# Side-chain replacements in a minibinder against a polymerase nucleotidyl transferase domain-containing protein

The target was a polymerase nucleotidyl transferase domain-containing protein.

Target sequence: MVQLHKLLGNKKNLHLLTFFLDNPSQEFTYTETQKQTKLSKATLTKWLSFLTKEDLLTLKLIGRNKLYQLQKDSTIVKQLKILISLQKLTFLREIATKHQVEIYLYGSTARGEDNEKSDIDILIIGAITREKIFSLIEKQTKTLKRPIQFQIFTSIEWTKCATADRAFYERVEKDKIKLQ

Starting binder: SRLEREVRRLRRYFEKHGLFHYVNRLELYVKLTEKLKNGGLSEKEQRMFERTRRELNDAVRKFAREVRAAQ

Here is the predicted structure of the unmutated complex.
């Protein structure tokens, strides 16, 4: 059983873990991982072994090469991906407060099932235009590797969605996360 | 223009029937189409455009008869 303080209590392990969380569909050799993370050999060996033993990484042997990849099916991994996504989206909390709208993350990113090619799905409930949102987020989205897809509803429109477009409404309501 | 008429027809249909997430997709599609004409799209914007086009095409297939009748 992994203890939380061991998983989250070391900056170099968190750096290594975050590298894999940001590259969920990619496999890396030991050497590639070292080059990308710039961790010492001793540190890298220790924490790759730990993360693999805890089933947060998969290890595949092809010839003499070890290939490491994020264990995307792990529930712990999915929660860690959600946490990282929420951290990257904190700028939306300020927008929600300042413009008096509700902002939610939904879709694969809200489930921790996103990859490098997934859009980030955002629901906004309130009186704001798409043009205004684009202008407010333009600088912040440059640091994101994936585009944000906005769905903008008034409160009345969202209420009507519950019957007029039930499949979409239920899918969003099931996994949405309020950004506050 | 022809494009403008198509966009207005789809918007009216979606609004009339409470399909507001498709209205959101149409607004995005129009914005990205205009940006494409005026200077092109970034790689992120191109992926967004392609996803938006795909979702609108799926919506047209799903509502084909009803959308055509709304003319």
């Amino acid at each position: 059983m992994v203890q939380l303080h061991k998983l989250l209590g070391n900056k170099k392990n968190l750096h290594l873990l975050t590298f894999f969380l940001d590259n969920p569909s990619q496999e890396f050799t030991y050497t590639e991982t070292q080059k990308q993370t710039k961790l010492s050999k001793a540190t890298l060996t220790k924490w790759l072994s730990f993360l693999t033993k805890e089933d947060l990484l998969t290890l595949k042997l092809i010839g003499r090469n070890k290939l490491y990849q994020l264990q995307k099916d792990s529930t712990i991994v999915k929660q860690l991906k959600i946490l990282i996504s929420l951290q990257k989206l904190t700028f939306l909390r300020e927008i929600a407060t300042k413009h008096q709208v509700e902002i939610y993350l939904y879709g694969s990113t809200a489930r921790g099932e996103d990859n490098e090619k997934s859009d980030i799905d955002i629901l906004i409930i309130g009186a704001i235009t798409r043009e205004k949102i684009f202008s407010l987020i333009e600088k912040q989205t440059k640091t994101l590797k994936r585009p944000i897809q906005f769905q903008i509803f008034t409160s009345i429109e969202w209420t009507k969605c519950a019957t007029a477009d039930r499949a979409f409404y239920e899918r969003v309501e099931k996994d949405k996360i309020k950004l506050q | 223009s022809r494009l403008e008429r198509e966009v207005r027809r789809l918007r009216r249909y979606f609004e009339k029937h409470g399909l507001f997430h498709y209205v959101n997709r149409l607004e995005l599609y129009v914005k990205l189409t205009e940006k494409l004409k005026n200077g092109g799209l970034s790689e992120k914007e191109q992926r967004m455009f392609e996803r938006t086009r795909r979702e609108l095409n799926d919506a047209v297939r799903k509502f084909a008869r009803e959308v055509r009748a709304a003319q």

Every structure and binding outcome here was predicted by computation, and nothing was measured.

## p.Asn24Ser

After p.Asn24Ser, the predicted interface was less stable than that of the starting design, which remained the baseline. Asn24, on the binder's second helix, had hydrogen-bonded to the target's Arg130, Gln151 and Ile152 backbone while packing against the latter two. The serine mutant could not be placed on the target with confidence. An asparagine amide can donate and accept several hydrogen bonds at once, and a shorter hydroxyl side chain probably could not span the same partners.

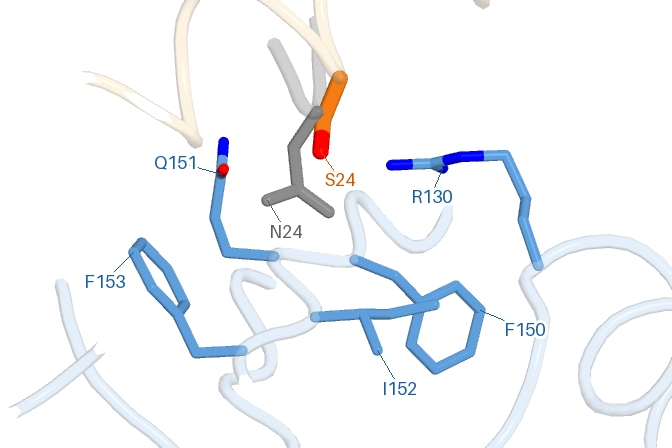
The p.Asn24Ser site near target Arg130, Gln151 and Ile152, with the old side chain gray, the new one orange and target residues blue. The close-ups each come from a single predicted structure, whose polar contacts are dashed; a bond that most other predictions lack is treated as absent in the text.

## p.Phe20Tyr

Grafting p.Phe20Tyr onto the baseline left its predicted grip about the same, and the replacement was not kept. Phe20, also on the second helix, had rested against the target's Phe153, Glu157 and Lys160. Tyrosine retained the first two contacts, suggesting that the ring did the useful work and the hydroxyl added little.

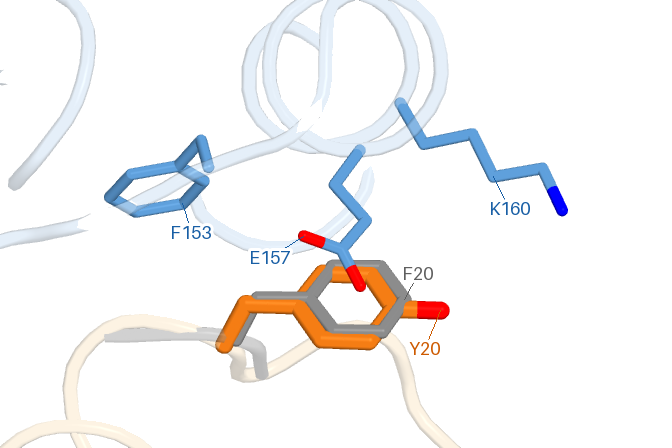
The p.Phe20Tyr site with target Phe153, Glu157 and Lys160.

## p.Phe20Glu and p.Leu28Lys

For p.Phe20Glu with p.Leu28Lys, the computed verdict was a loss. No reliable bound arrangement emerged, and the pair was dropped. Both replacements put charges where hydrophobic side chains had met target rings, Phe153 for binder position 20 and Phe134 for position 28. The new glutamate may also have been repelled by target Glu157, but neither replacement could be blamed individually.

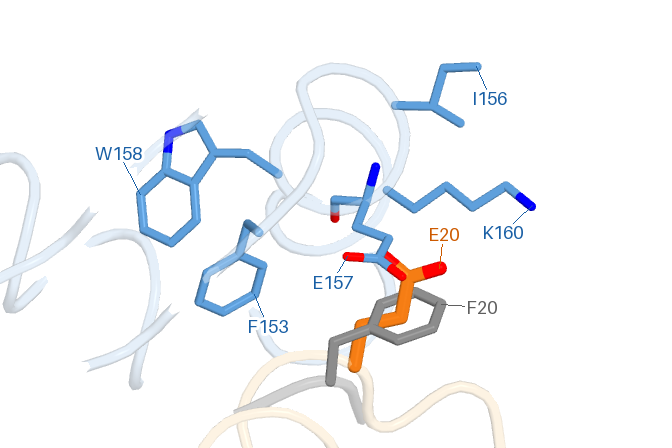
The p.Phe20Glu replacement, laid onto the earlier design's pose, with target Phe153, Glu157 and Lys160.

## p.Asn24Arg

In the p.Asn24Arg mutant, binding was predicted to be weaker than in the baseline. The complex became uncertain, so asparagine stayed. Arginine offers plenty of hydrogen-bond donors, but it is much longer and would have brought a positive charge close to the target's Arg130.

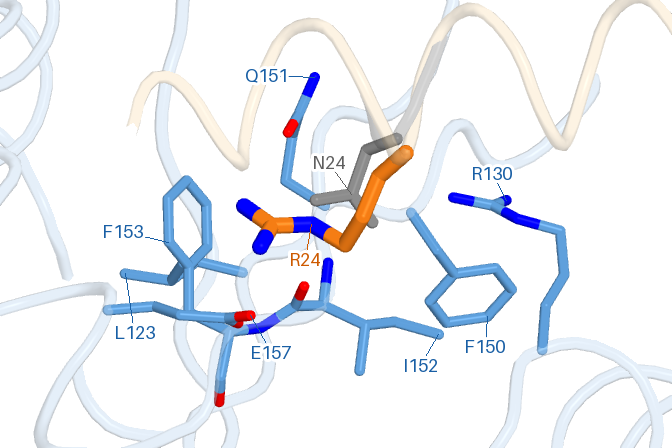
The p.Asn24Arg replacement, laid onto the earlier design's pose, with target Arg130, Gln151 and Ile152.

## p.Leu19Ala

Next came p.Leu19Ala, which worsened predicted binding and was discarded. Leu19, in the loop before the binder's second helix, had leaned on the target's Asp165. With alanine there was no dependable docking. That modest contact hardly explained the result, and leucine may also have supported the binder's own loop.

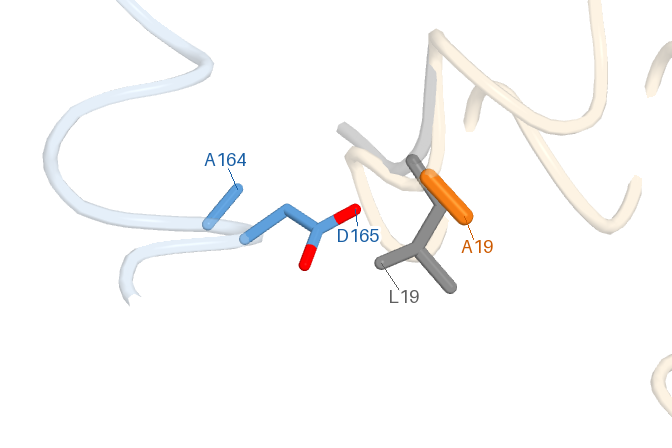
The p.Leu19Ala site with target Ala164 and Asp165.

## p.Asn24Trp and p.Arg51Ser

The modelled interface after p.Asn24Trp and p.Arg51Ser was less stable. The mutant lacked a convincing binding position and was set aside. Tryptophan put a bulky ring in place of the small amide, while serine removed the salt bridges from Arg51, on the binder's third helix, to target Asp119 and Asp121. Either could have been enough.

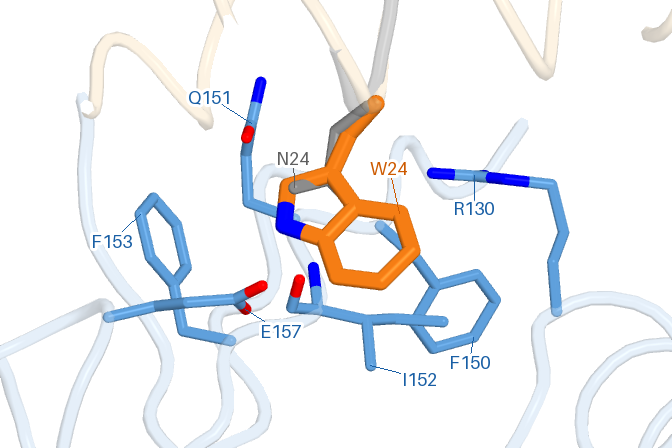
The p.Asn24Trp replacement, laid onto the earlier design's pose, with target Arg130, Gln151, Ile152 and Phe153.

## p.Phe20Ser

Adding p.Phe20Ser to the baseline loosened its predicted grip. The binder's placement became unreliable, and phenylalanine stayed. Since tyrosine had been tolerated, the likely problem was losing the broad aromatic surface against target Phe153 and Glu157, which tiny serine could not cover.

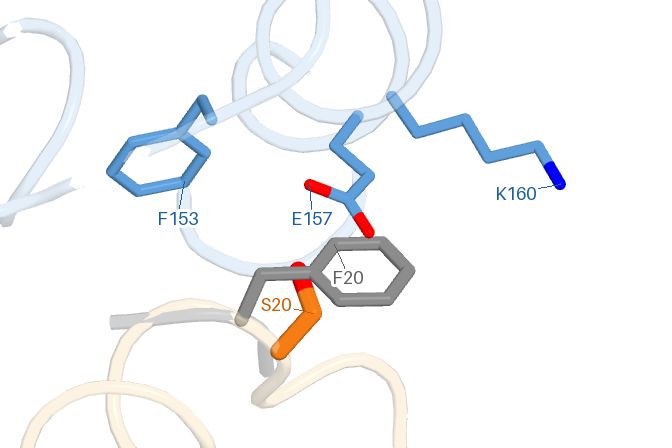
The p.Phe20Ser replacement, laid onto the earlier design's pose, with target Phe153, Glu157 and Lys160.

## p.Asn24Ile

The computed verdict on p.Asn24Ile was a loss. Again no trustworthy complex formed, and the baseline stood. Isoleucine is not far from asparagine in size, but its side chain cannot hydrogen-bond, so it presumably left the target's Arg130 and Ile152 backbone short of polar partners.

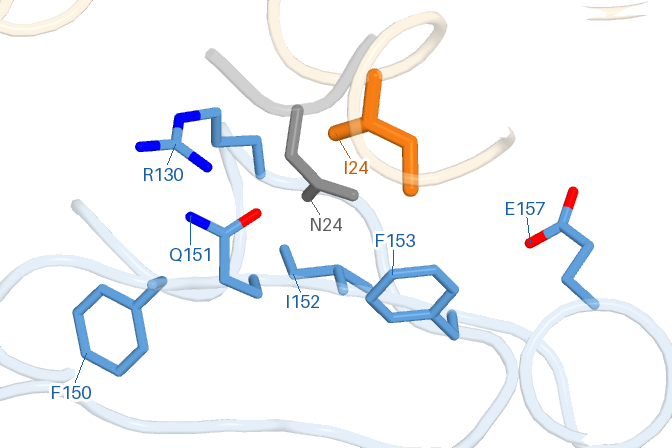
The p.Asn24Ile site with target Arg130, Gln151 and Ile152.

## p.Asn24Thr

With p.Asn24Thr, the expected bond to the target was weaker than the baseline's. This mutant also had no well-defined docking and was dropped. Threonine is polar, but it shares serine's short reach and branches near the backbone. Taken together, the replacements at binder position 24 suggested a need for both the shape and the chemistry of asparagine.

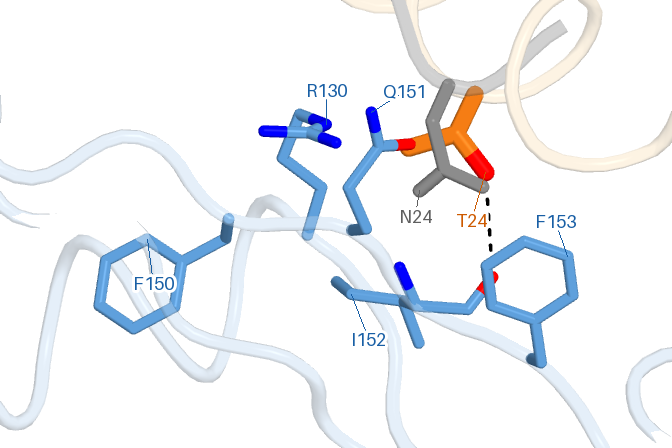
The p.Asn24Thr site with target Arg130, Gln151 and Ile152.

## p.Lys31Leu

Consider p.Lys31Leu, which improved predicted binding and became the baseline. Lys31, on the second helix, had touched only the target's Phe134. Leucine kept that contact and added packing against target Arg130. A hydrophobic side chain plausibly suited the ring and the arginine's hydrocarbon stem better, and it removed a positive charge from beside that arginine. Elsewhere, binder Arg47 switched its hydrogen bond from the backbone of target Lys145 to that of Lys117.

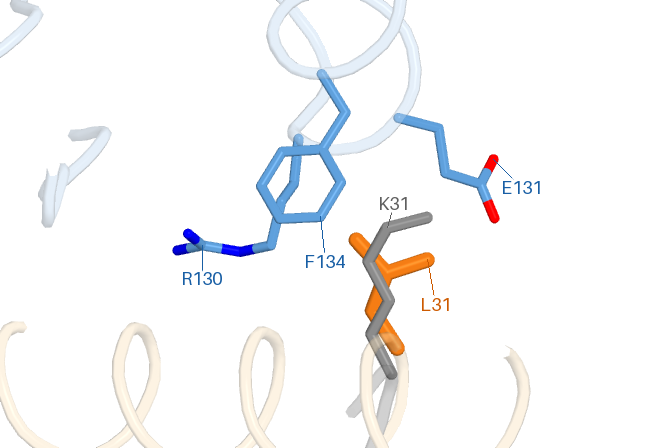
The p.Lys31Leu site with target Arg130, Glu131 and Phe134.

## p.Leu28Gln

The interface after p.Leu28Gln was predicted to be more stable, and this replacement joined Leu31 in the baseline. Leu28 had by then been packing against the target's Arg130 and Phe134. Glutamine gave up Phe134 but stayed against Arg130 and hydrogen-bonded to both it and target Gln149, while binder Arg25 lost its own bond to Gln149. A neutral amide seemed to fit this partly polar spot, perhaps because binder Leu31 still covered the ring.

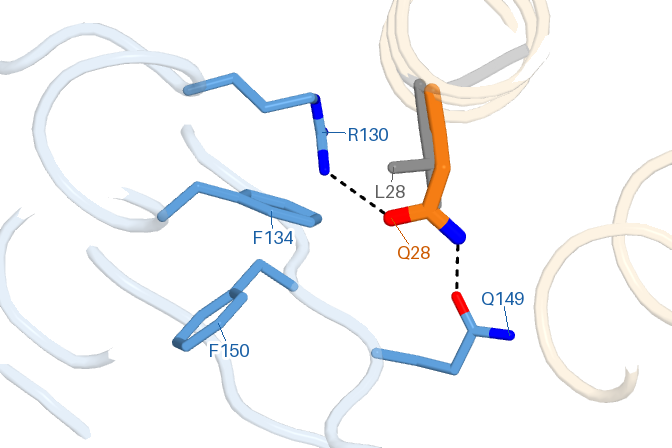
The p.Leu28Gln site with target Arg130, Phe134 and Gln149.

## p.Arg47Gln and p.Arg51His

Grafting p.Arg47Gln and p.Arg51His onto the baseline weakened its modelled hold, so both arginines stayed. Arg47, on the third helix, had reached the backbone of target Glu116 and Lys117 and formed a salt bridge with Asp119. Glutamine kept only the packing against target Pro147. His51 still touched target Asp119 but lost the salt bridges to it and Asp121. Removing long, positive side chains from this acidic patch was the likely cause, though their shares could not be separated.

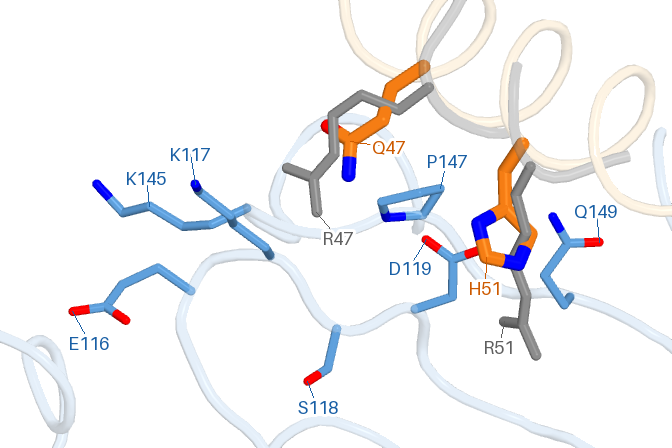
The p.Arg47Gln and p.Arg51His sites with target Glu116, Lys117, Asp119 and Pro147.

## p.Arg51Leu

For p.Arg51Leu, the prediction was a loss, and the baseline was unchanged. Arginine had packed against the target's Asp119 and Gln149 and paired with Asp119 and Asp121, whereas leucine only grazed Asp119 and Gln149. This single replacement showed that position 51 mattered in its own right, probably through charge and reach.

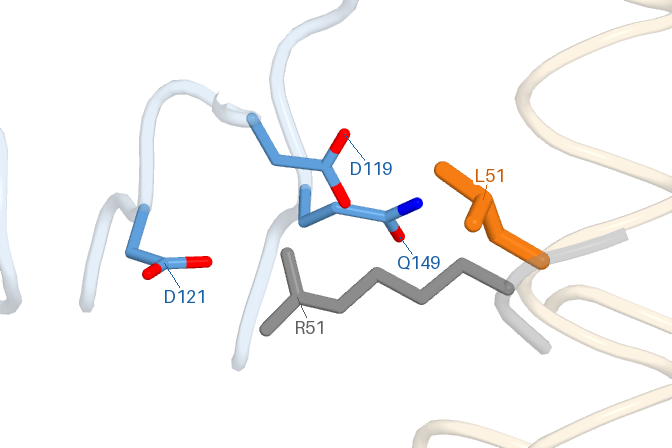
The p.Arg51Leu site with target Asp119, Asp121 and Gln149.

## p.Arg25Met and p.Lys44Glu

In the mutant combining p.Arg25Met and p.Lys44Glu, predicted binding was stronger than in the baseline, and both were carried forward. Arg25, on the second helix, had only brushed target residues 149 to 151, and methionine made no lasting contact. On the third helix, Glu44 lost lysine's hydrogen bonds to the backbone of target Thr141, Lys142 and Leu144, but packed against Thr141, Lys145, Arg146 and Pro147.

Elsewhere, binder Lys35 gained a contact with target Phe134 and a salt bridge to Glu138, and binder Glu27 settled against target Arg130. Binder His21 and Asn24 both lost hydrogen bonds. An acid may have suited the target's basic loop better than lysine did, but the contacts were mixed and neither replacement was tried alone.

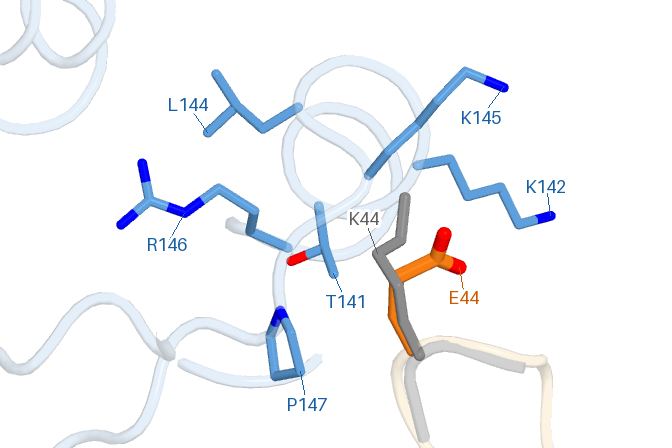
The p.Lys44Glu site with target Thr141, Lys142, Lys145, Arg146 and Pro147.

## p.Leu32Ala

Then came p.Leu32Ala, which reduced expected binding and was not kept. Leu32, on the second helix, had packed against the target's Phe134, and alanine made no consistent contact. Binder Lys35 also lost its hold on target Phe134 and Glu138, and binder Leu31 slipped off target Glu131. Leucine's bulk apparently helped seat this whole end of the helix.

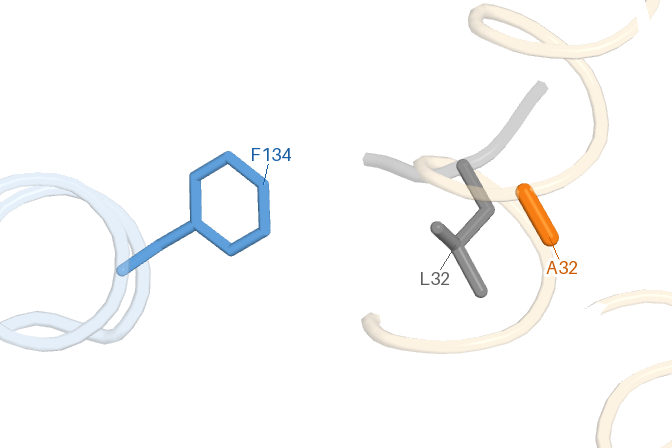
The p.Leu32Ala site with target Phe134.

## p.Glu45Gln

After p.Glu45Gln, the modelled interface was about as stable as before, and the baseline kept glutamate. Glu45, on the third helix, had touched the target's Phe134 while sitting near the like charge of Glu138. Glutamine preserved the packing and hydrogen-bonded to Glu138. The local chemistry looked better, and the contacts did not explain why no gain followed.

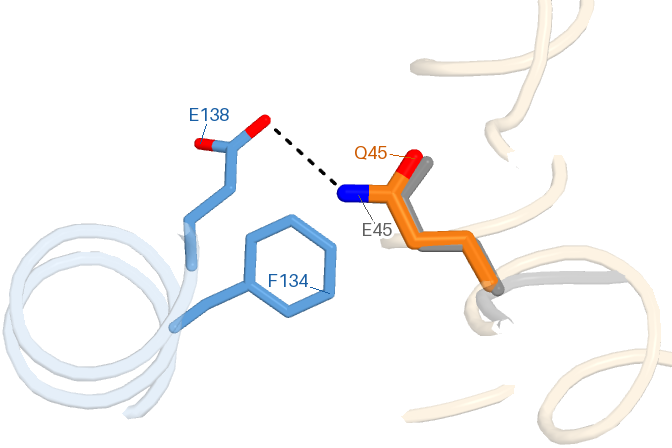
The p.Glu45Gln site with target Phe134 and Glu138.

## p.Arg51Asp

Putting p.Arg51Asp into the baseline loosened its computed grip, so arginine remained. Aspartate gave up the salt bridges to target Asp119 and Asp121 and placed a negative charge near Asp119. Binder Glu44 and Met48 also lost packing against target Pro147 and Gln149, respectively, suggesting that repulsion disturbed the third helix more widely.

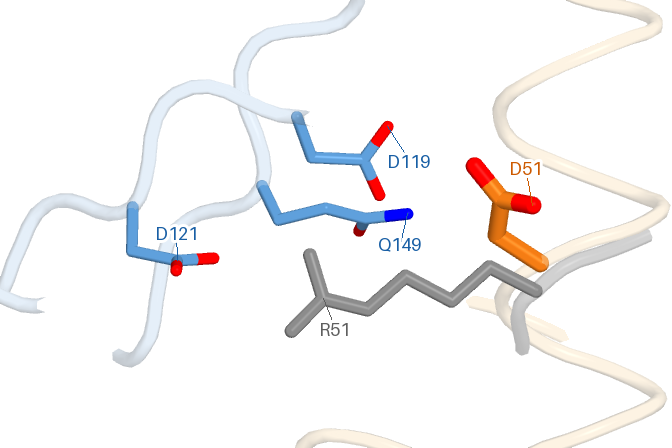
The p.Arg51Asp site with target Asp119, Asp121 and Gln149.

## The resulting design

The best design carried p.Arg25Met, p.Leu28Gln, p.Lys31Leu and p.Lys44Glu. It was predicted to bind far better than the starting design, with a confidently modelled interface.

Final binder: SRLEREVRRLRRYFEKHGLFHYVNMLEQYVLLTEKLKNGGLSEEEQRMFERTRRELNDAVRKFAREVRAAQ

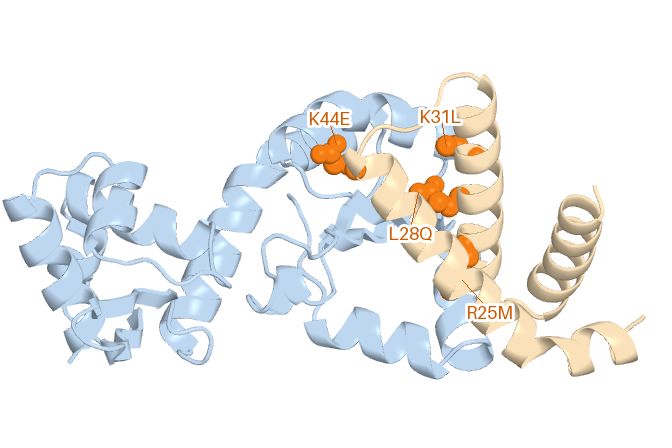
The whole final complex, with the target pale blue, the binder pale orange and side chains that differ from the start as orange spheres.

## What this target wants from a binder

On the binder's second helix, the predictions favored asparagine at 24 for hydrogen bonds to target Arg130 and the Ile152 backbone, and an aromatic ring at 20 against target Phe153. They favored leucines at 31 and 32 over target Phe134, glutamine at 28 beside target Arg130, and leucine over alanine at loop position 19.

On the third helix, they favored arginine at 51, facing target Asp119 and Asp121. Keeping Arg47 and adopting Glu44 with Met25 were supported only by paired replacements, while position 45 accepted glutamate or glutamine.

The predictions argued against every alternative tried for binder Asn24, against small side chains at 19, 20 and 32, and against neutral or acidic ones at 51.